# Shaping a minibinder against a Bacillus cereus guanylyltransferase

The target was a probable molybdenum cofactor guanylyltransferase from Bacillus cereus.

Target sequence: MSKWAGIVLAGGMSSRFGEPKALASWQGSTFIEHILKLMTSALQEVVVISHSHIKERVEQLVQVPVIEDIPHYKGNGPLAGIVSGMEYIEADWYAIMPCDAPNVSHEWFTILLEQTSNNYDAVVPIINGRKQPLLAAYHNRVKEKIYALLQEEKRSMGQLLSQCNVKYIAGEDIQANADWFINVNTKEEYVQAQKDLSNE

The starting design was a 78-residue minibinder: MSEAEKIRLLYEAYRDLQKFIYALQQRYRREHGSPSGSTGLSYEEIAERFRREYRDEFPEEILDEILERYRESIEASQ

Folding the sequences together gives this model.
């Protein structure tokens, strides 16, 4: 039975919010608190990857380790964050989660856990024709591929996926739950998402 | 030591420092009943304890670099 860990990417400033996304208010809490409640209900080992300037504030809100990128690759985007989490927690598979998808559900992690096998390096959903590489799972063997990319000053998730044997999840079940994958990036999207949840 | 070996040691020291700090935070939380991320210790106290525990695991130059980056992280968070 494979060992799983969670890596939450809490980086990113949003000029649209005027504050770090992880710390933005969401239904009486913060985005990071909502995401961590979900992740820790599904996975026993979870780490948050944070920027220095918000690290202490995030630490006050969560009950899991909060770390920064490995110093050598600091500021090198999501690949740096992912590999930093992989170094911190030893596991077979890693579920990656951004802090700005507060509509993701526990069922998503169940799907990821069921869809992985040793035949694949990654399991990635496709929603409305778009790959969702930061709401996805990666086997620990991709760690060396990430380092190779970073050494070549390549930082995109697309470049990583092009070197992986990826199981893409598409189909009616995933499309019926497309709202799980909505990133809340603007104040208008934030207000609308709050209203939608309140009417439920 | 080679550049590759230095980078490997920096990764390992960084990981161990982060786990060391997290253990201190968990102890502080247990002792004070708070969900705070505080250690109750100054940078200097944490650095001294980490060096004392890990001086046989890492060269001094590796410890110096990792602890300086921790100092910078604290300052950036404040």

The site centred on the target's loop residues V62 to K74, flanked by helical positions including E56, E59, E87, Y88 and Y147. The binder faced it with helices 1 and 3. All structures, and all gains or losses in binding, were computed rather than measured. Each step was compared with the parent sequence, meaning the leading design at that point.

## Step 1: K19R

On helix 1, the binder's K19 lay against target Y88 and hydrogen-bonded to its backbone. With K19R, predicted binding was weaker, and the parent stayed. Arginine kept both interactions, so the contacts did not explain the loss.

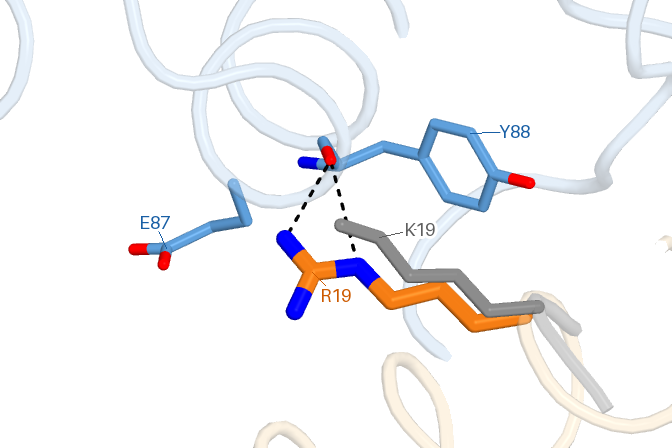
K19R near target E87 and Y88, with the old side chain gray, the new one orange and target residues blue. These views use one predicted model apiece and draw its polar contacts as dashes; some don't hold up in repeat predictions, and the text doesn't count them.

## Step 2: Y22Q/G37H

The binder's Y22, on helix 1, covered target V64 and P65 and hydrogen-bonded to the Q63 backbone, while loop residue G37 grazed target E59 and Q60. Y22Q/G37H fell far behind in the prediction and was dropped. No reliable complex emerged. Losing the ring over a nonpolar patch may have hurt, though the histidine could also have been responsible.

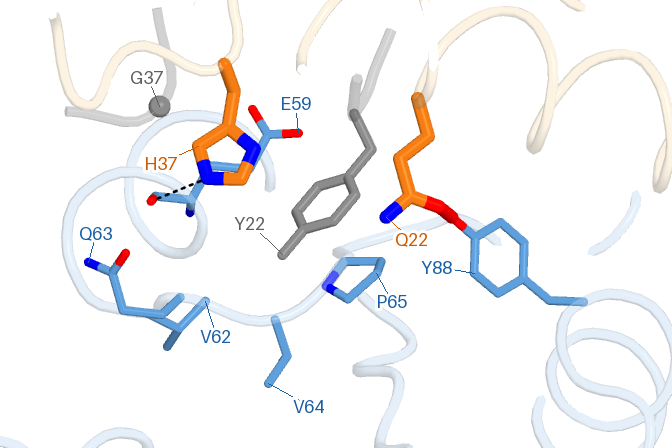
Y22Q/G37H with target E59, Q63, V64 and P65.

## Step 3: R69Y

The binder's R69, on helix 3, rested on target P71. R69Y was predicted to boost binding and became the parent sequence. Tyrosine kept that contact, reached target K74 and hydrogen-bonded to the target's D69 backbone. Aromatic rings sit well against proline, and the hydroxyl probably added an anchor.

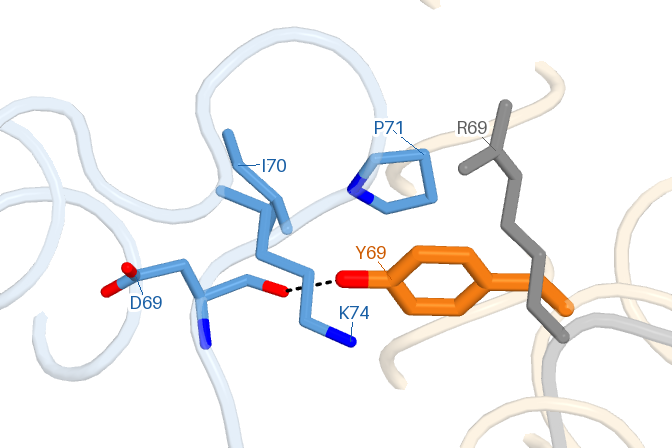
R69Y with target D69, P71 and K74.

## Step 4: Q18E/K19P

On helix 1, the binder's Q18 touched target I67 and Y88, beside K19 and its bond to the Y88 backbone. Q18E/K19P was predicted to diminish binding sharply and was discarded. The binder could not be placed reliably. Proline disrupts helices, and glutamate brings charge to a largely nonpolar spot, so either could have been the cause.

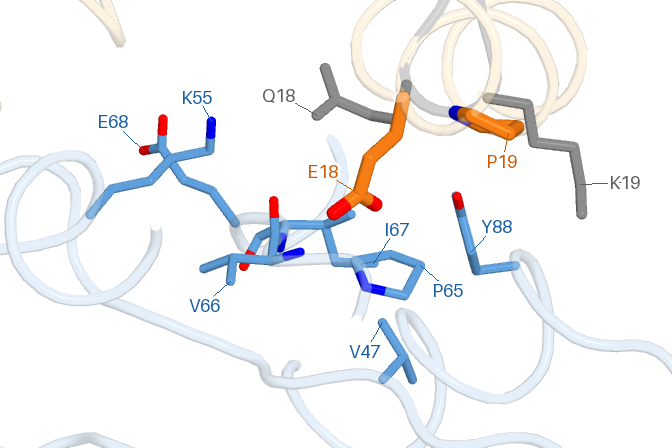
Q18E/K19P laid onto the earlier design's pose, near target I67 and Y88.

## Step 5: Y14R/Y69M

The binder's Y14, on helix 1, lay along target D69, I70 and P71 and hydrogen-bonded to the E68 backbone. Binder Y69 met target D69, P71 and K74. Y14R/Y69M came out behind in the prediction, leaving the parent unchanged.

R14 formed a salt bridge with target E68 and bonded to the loop's backbone, but left P71. M69 touched target I70, P71 and H72 without a hydrogen bond. The new polar contacts apparently did not make up for removing both rings from P71.

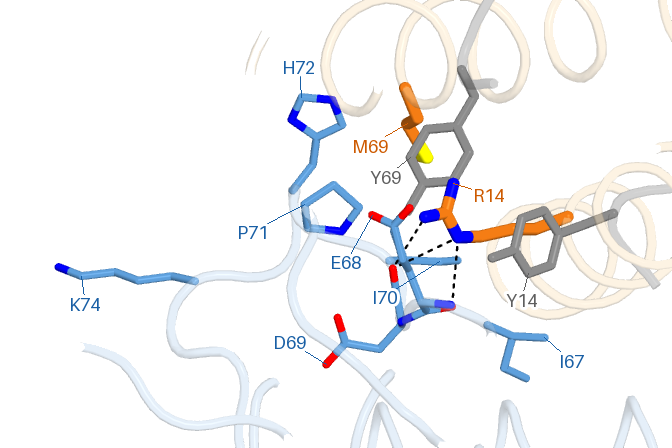
Y14R/Y69M with target E68, D69, I70 and P71.

## Step 6: L10V/Y11F

On helix 1, the binder's L10 touched target P71 and H72, while Y11 touched those two plus I70, Y73 and Y147. Predicted binding was stronger with L10V/Y11F, which became the new parent.

V10 retained target P71, and F11 retained I70, Y73 and Y147. Binder E65 gained a hydrogen bond to target H72. The smaller side chains may have let that loop settle better, but neither replacement was tested alone.

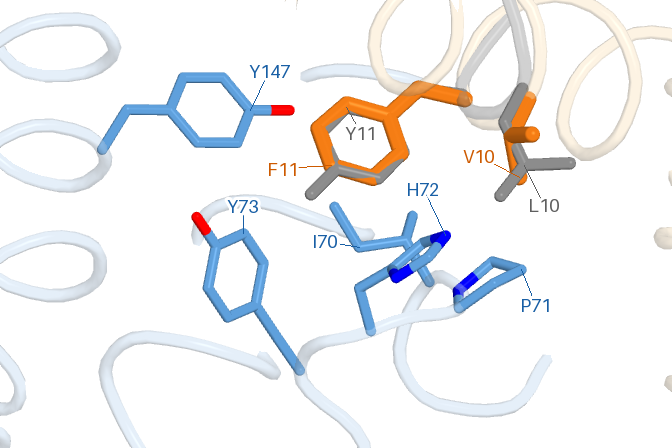
L10V/Y11F with target I70, P71, H72, Y73 and Y147.

## Step 7: P35S

The binder's loop residue P35 only brushed target Q60 and Q63. P35S left predicted binding about the same and was not retained. The serine's backbone hydrogen-bonded to target Q63, but such a bond at the interface's edge probably gains little over bonding to water.

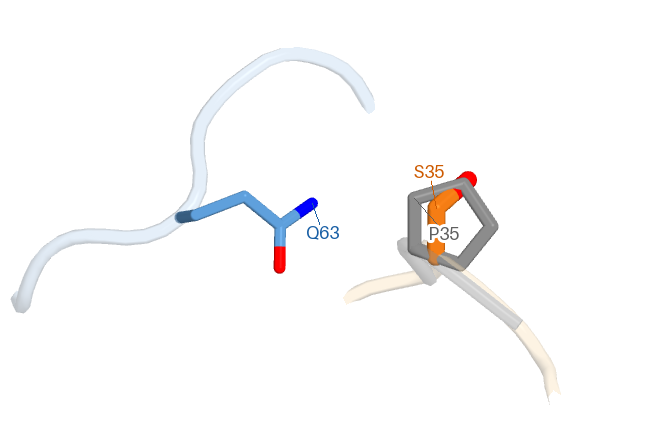
P35S beside target Q63.

## Step 8: S73E/S77H

On helix 3, the binder's S73 hydrogen-bonded to target E68, and S77 to the target's E56 backbone. S73E/S77H was predicted to bind far worse and was set aside.

Binder E73 formed a salt bridge with target K55 but sat near the like-charged E68, while H77 bonded to target E59. Binder R8 also lost a salt bridge with target E87. Repulsion or added bulk may have outweighed the new bonds.

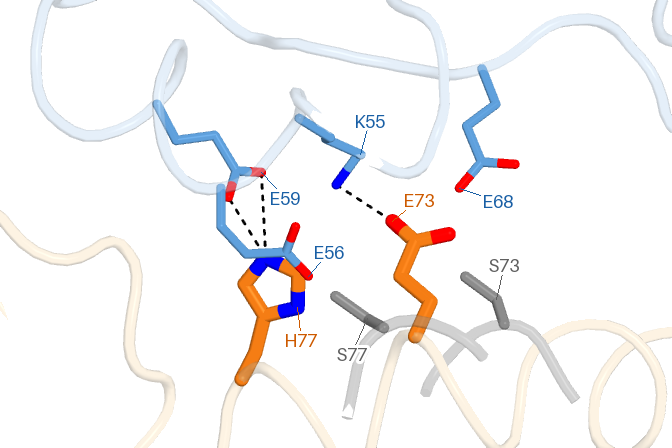
S73E/S77H with target K55, E56, E59 and E68, the old binder laid onto the new pose.

## Step 9: Q18W/Y69H

The binder's Q18 sat against target I67 and Y88, and its Y69 bonded to the target's D69 backbone beside P71 and K74. With Q18W/Y69H, predicted binding was much weaker, so the parent stood.

W18 additionally reached target K55 and E68, but H69 kept only P71, and binder E65 lost its bond to target H72. Crowding by tryptophan or loss of the tyrosine anchor could have accounted for this.

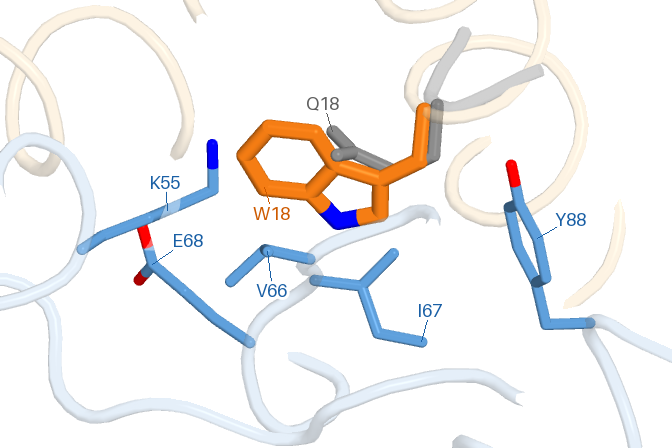
Q18W with target K55, I67, E68 and Y88.

## Step 10: K19Y

The binder's K19 still met both target Y88 and its backbone. K19Y came out far behind in the prediction and was rejected. Its placement on the target was uncertain. Since arginine had also fared worse, this position seemed to suit lysine's slender chain and terminal amine.

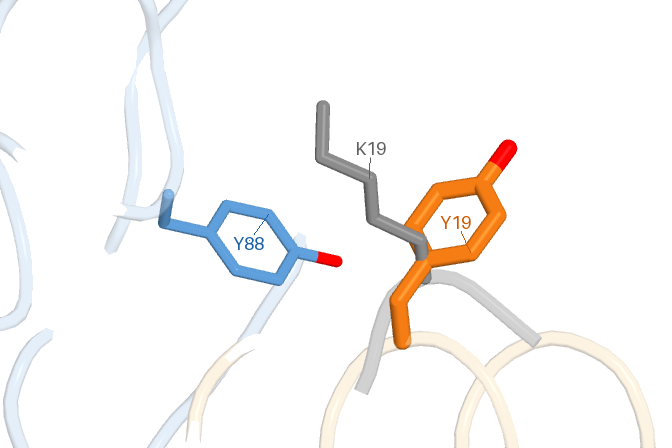
K19Y beside target Y88.

## Step 11: Q18L/S73Y

The binder's Q18 contacted target I67 and Y88, and its S73 bonded to target E68. Q18L/S73Y was predicted to diminish binding greatly and was not kept. No trustworthy binding arrangement was found. Leucine removed a polar amide and tyrosine added considerable bulk, but their effects could not be separated.

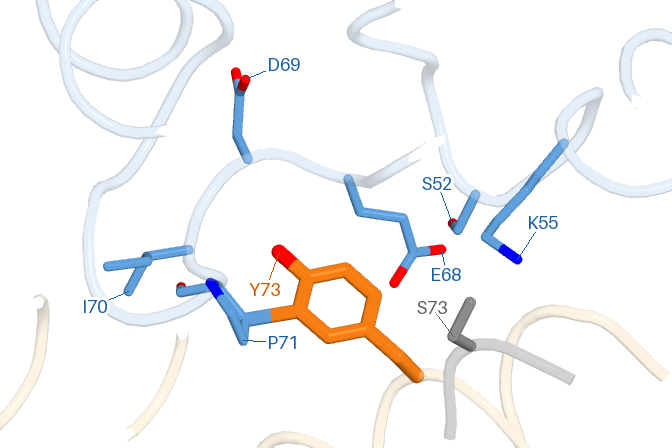
S73Y with target S52, K55 and E68.

## Step 12: S73H

Here the binder's S73, the hydrogen-bond partner of target E68, was changed alone. S73H was predicted to bind much worse, and the parent remained.

Histidine touched target S52, E68 and K74 and hydrogen-bonded to the last two, so extra contacts were no guarantee of improvement. Together with the glutamate and tyrosine variants, this suggested that helix 3 needed a small side chain here.

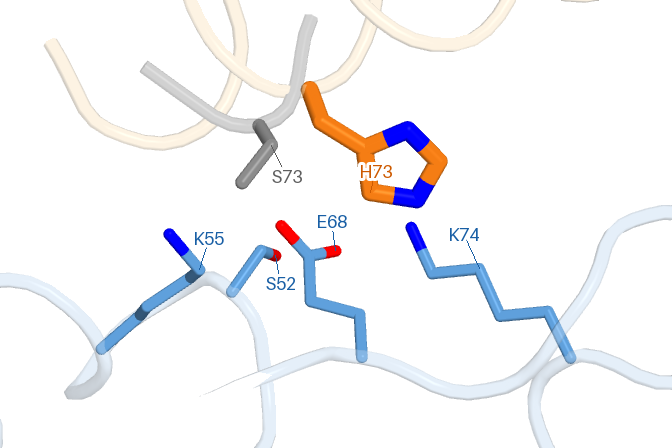
S73H with target S52, E68 and K74.

## Step 13: R8Y/Y22L

On helix 1, the binder's R8 formed a salt bridge with target E87 while lying near the like-charged K143. Binder Y22 covered target V64 and P65 and bonded to the Q63 backbone. Predicted binding was far weaker for R8Y/Y22L, which was dropped.

The modelled complex was unreliable. Leucine offers neither tyrosine's flat ring nor its hydroxyl, a plausible cause, although R8Y may have contributed.

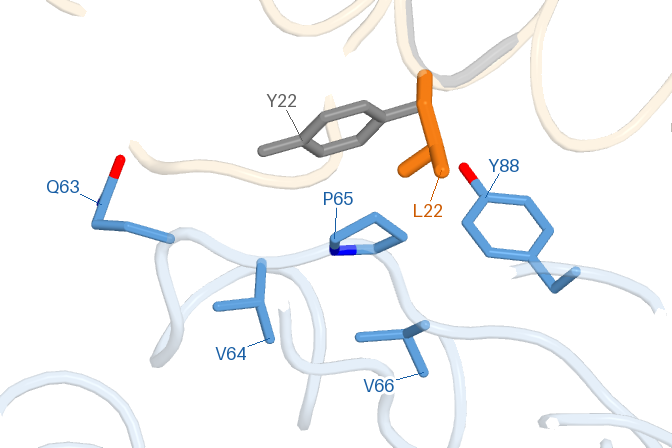
Y22L laid onto the earlier design's pose, near target Q63, V64 and P65.

## Step 14: I7L/F11R

On helix 1, the binder's I7 scarcely reached target H72, while F11 lay against target I70, Y73 and Y147. I7L/F11R came out ahead in the prediction and became the parent sequence.

L7 contacted target H72 and Y73. R11 kept phenylalanine's partners and added a hydrogen bond to target Y73, as arginine can lie along rings while donating bonds. Either replacement may have driven the gain, which came despite binder R8 losing its salt bridge.

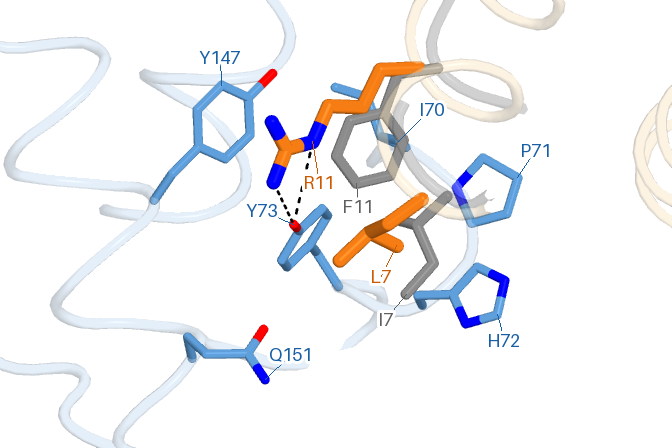
I7L/F11R with target I70, H72, Y73 and Y147.

## Step 15: Y14M

The binder's Y14 spanned target E68 to P71 and bonded to the E68 backbone. Y14M was predicted to bind worse and was not adopted. Methionine touched only target P71, although binder Q18 picked up a bond to the E68 backbone. As the arginine variant had hinted, tyrosine's combination of ring and hydroxyl seemed hard to replace.

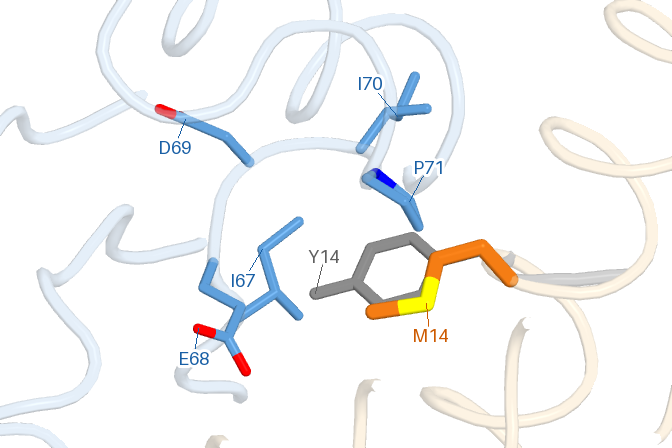
Y14M with target E68, D69, I70 and P71.

## What this target wants from a binder

The best design came from step 14 and differed from the start by I7L/L10V/Y11R/R69Y. It was predicted to bind far better than the starting design, with a confidently modelled interface.

Final sequence: MSEAEKLRLVREAYRDLQKFIYALQQRYRREHGSPSGSTGLSYEEIAERFRREYRDEFPEEILDEILEYYRESIEASQ

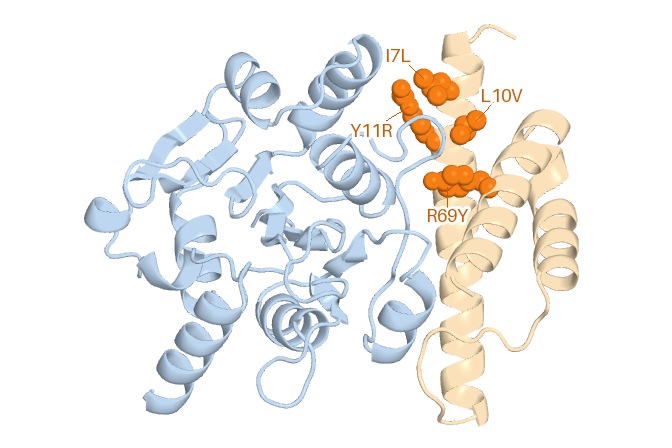
The final complex, with the target pale blue, the binder pale orange and side chains that differ from the start as orange spheres.

The predictions favored tyrosines at binder positions 14 and 69, each touching target P71 and bonding to the nearby backbone. They also favored keeping binder Y22 over target V64 and P65, though it was only changed in pairs. Around target I70 to Y73, they favored aliphatic binder residues L7 and V10, with R11 supplying a long side chain that could hydrogen-bond, all likewise tested in pairs.

Near target Y88, the predictions favored lysine at binder position 19 and, less certainly, glutamine at 18. Facing target E68, they favored a small serine at binder position 73. They argued against bulk at binder positions 19 and 73, and against trading the interface tyrosines of positions 14, 22 and 69 for other side chains, even ones that made new contacts.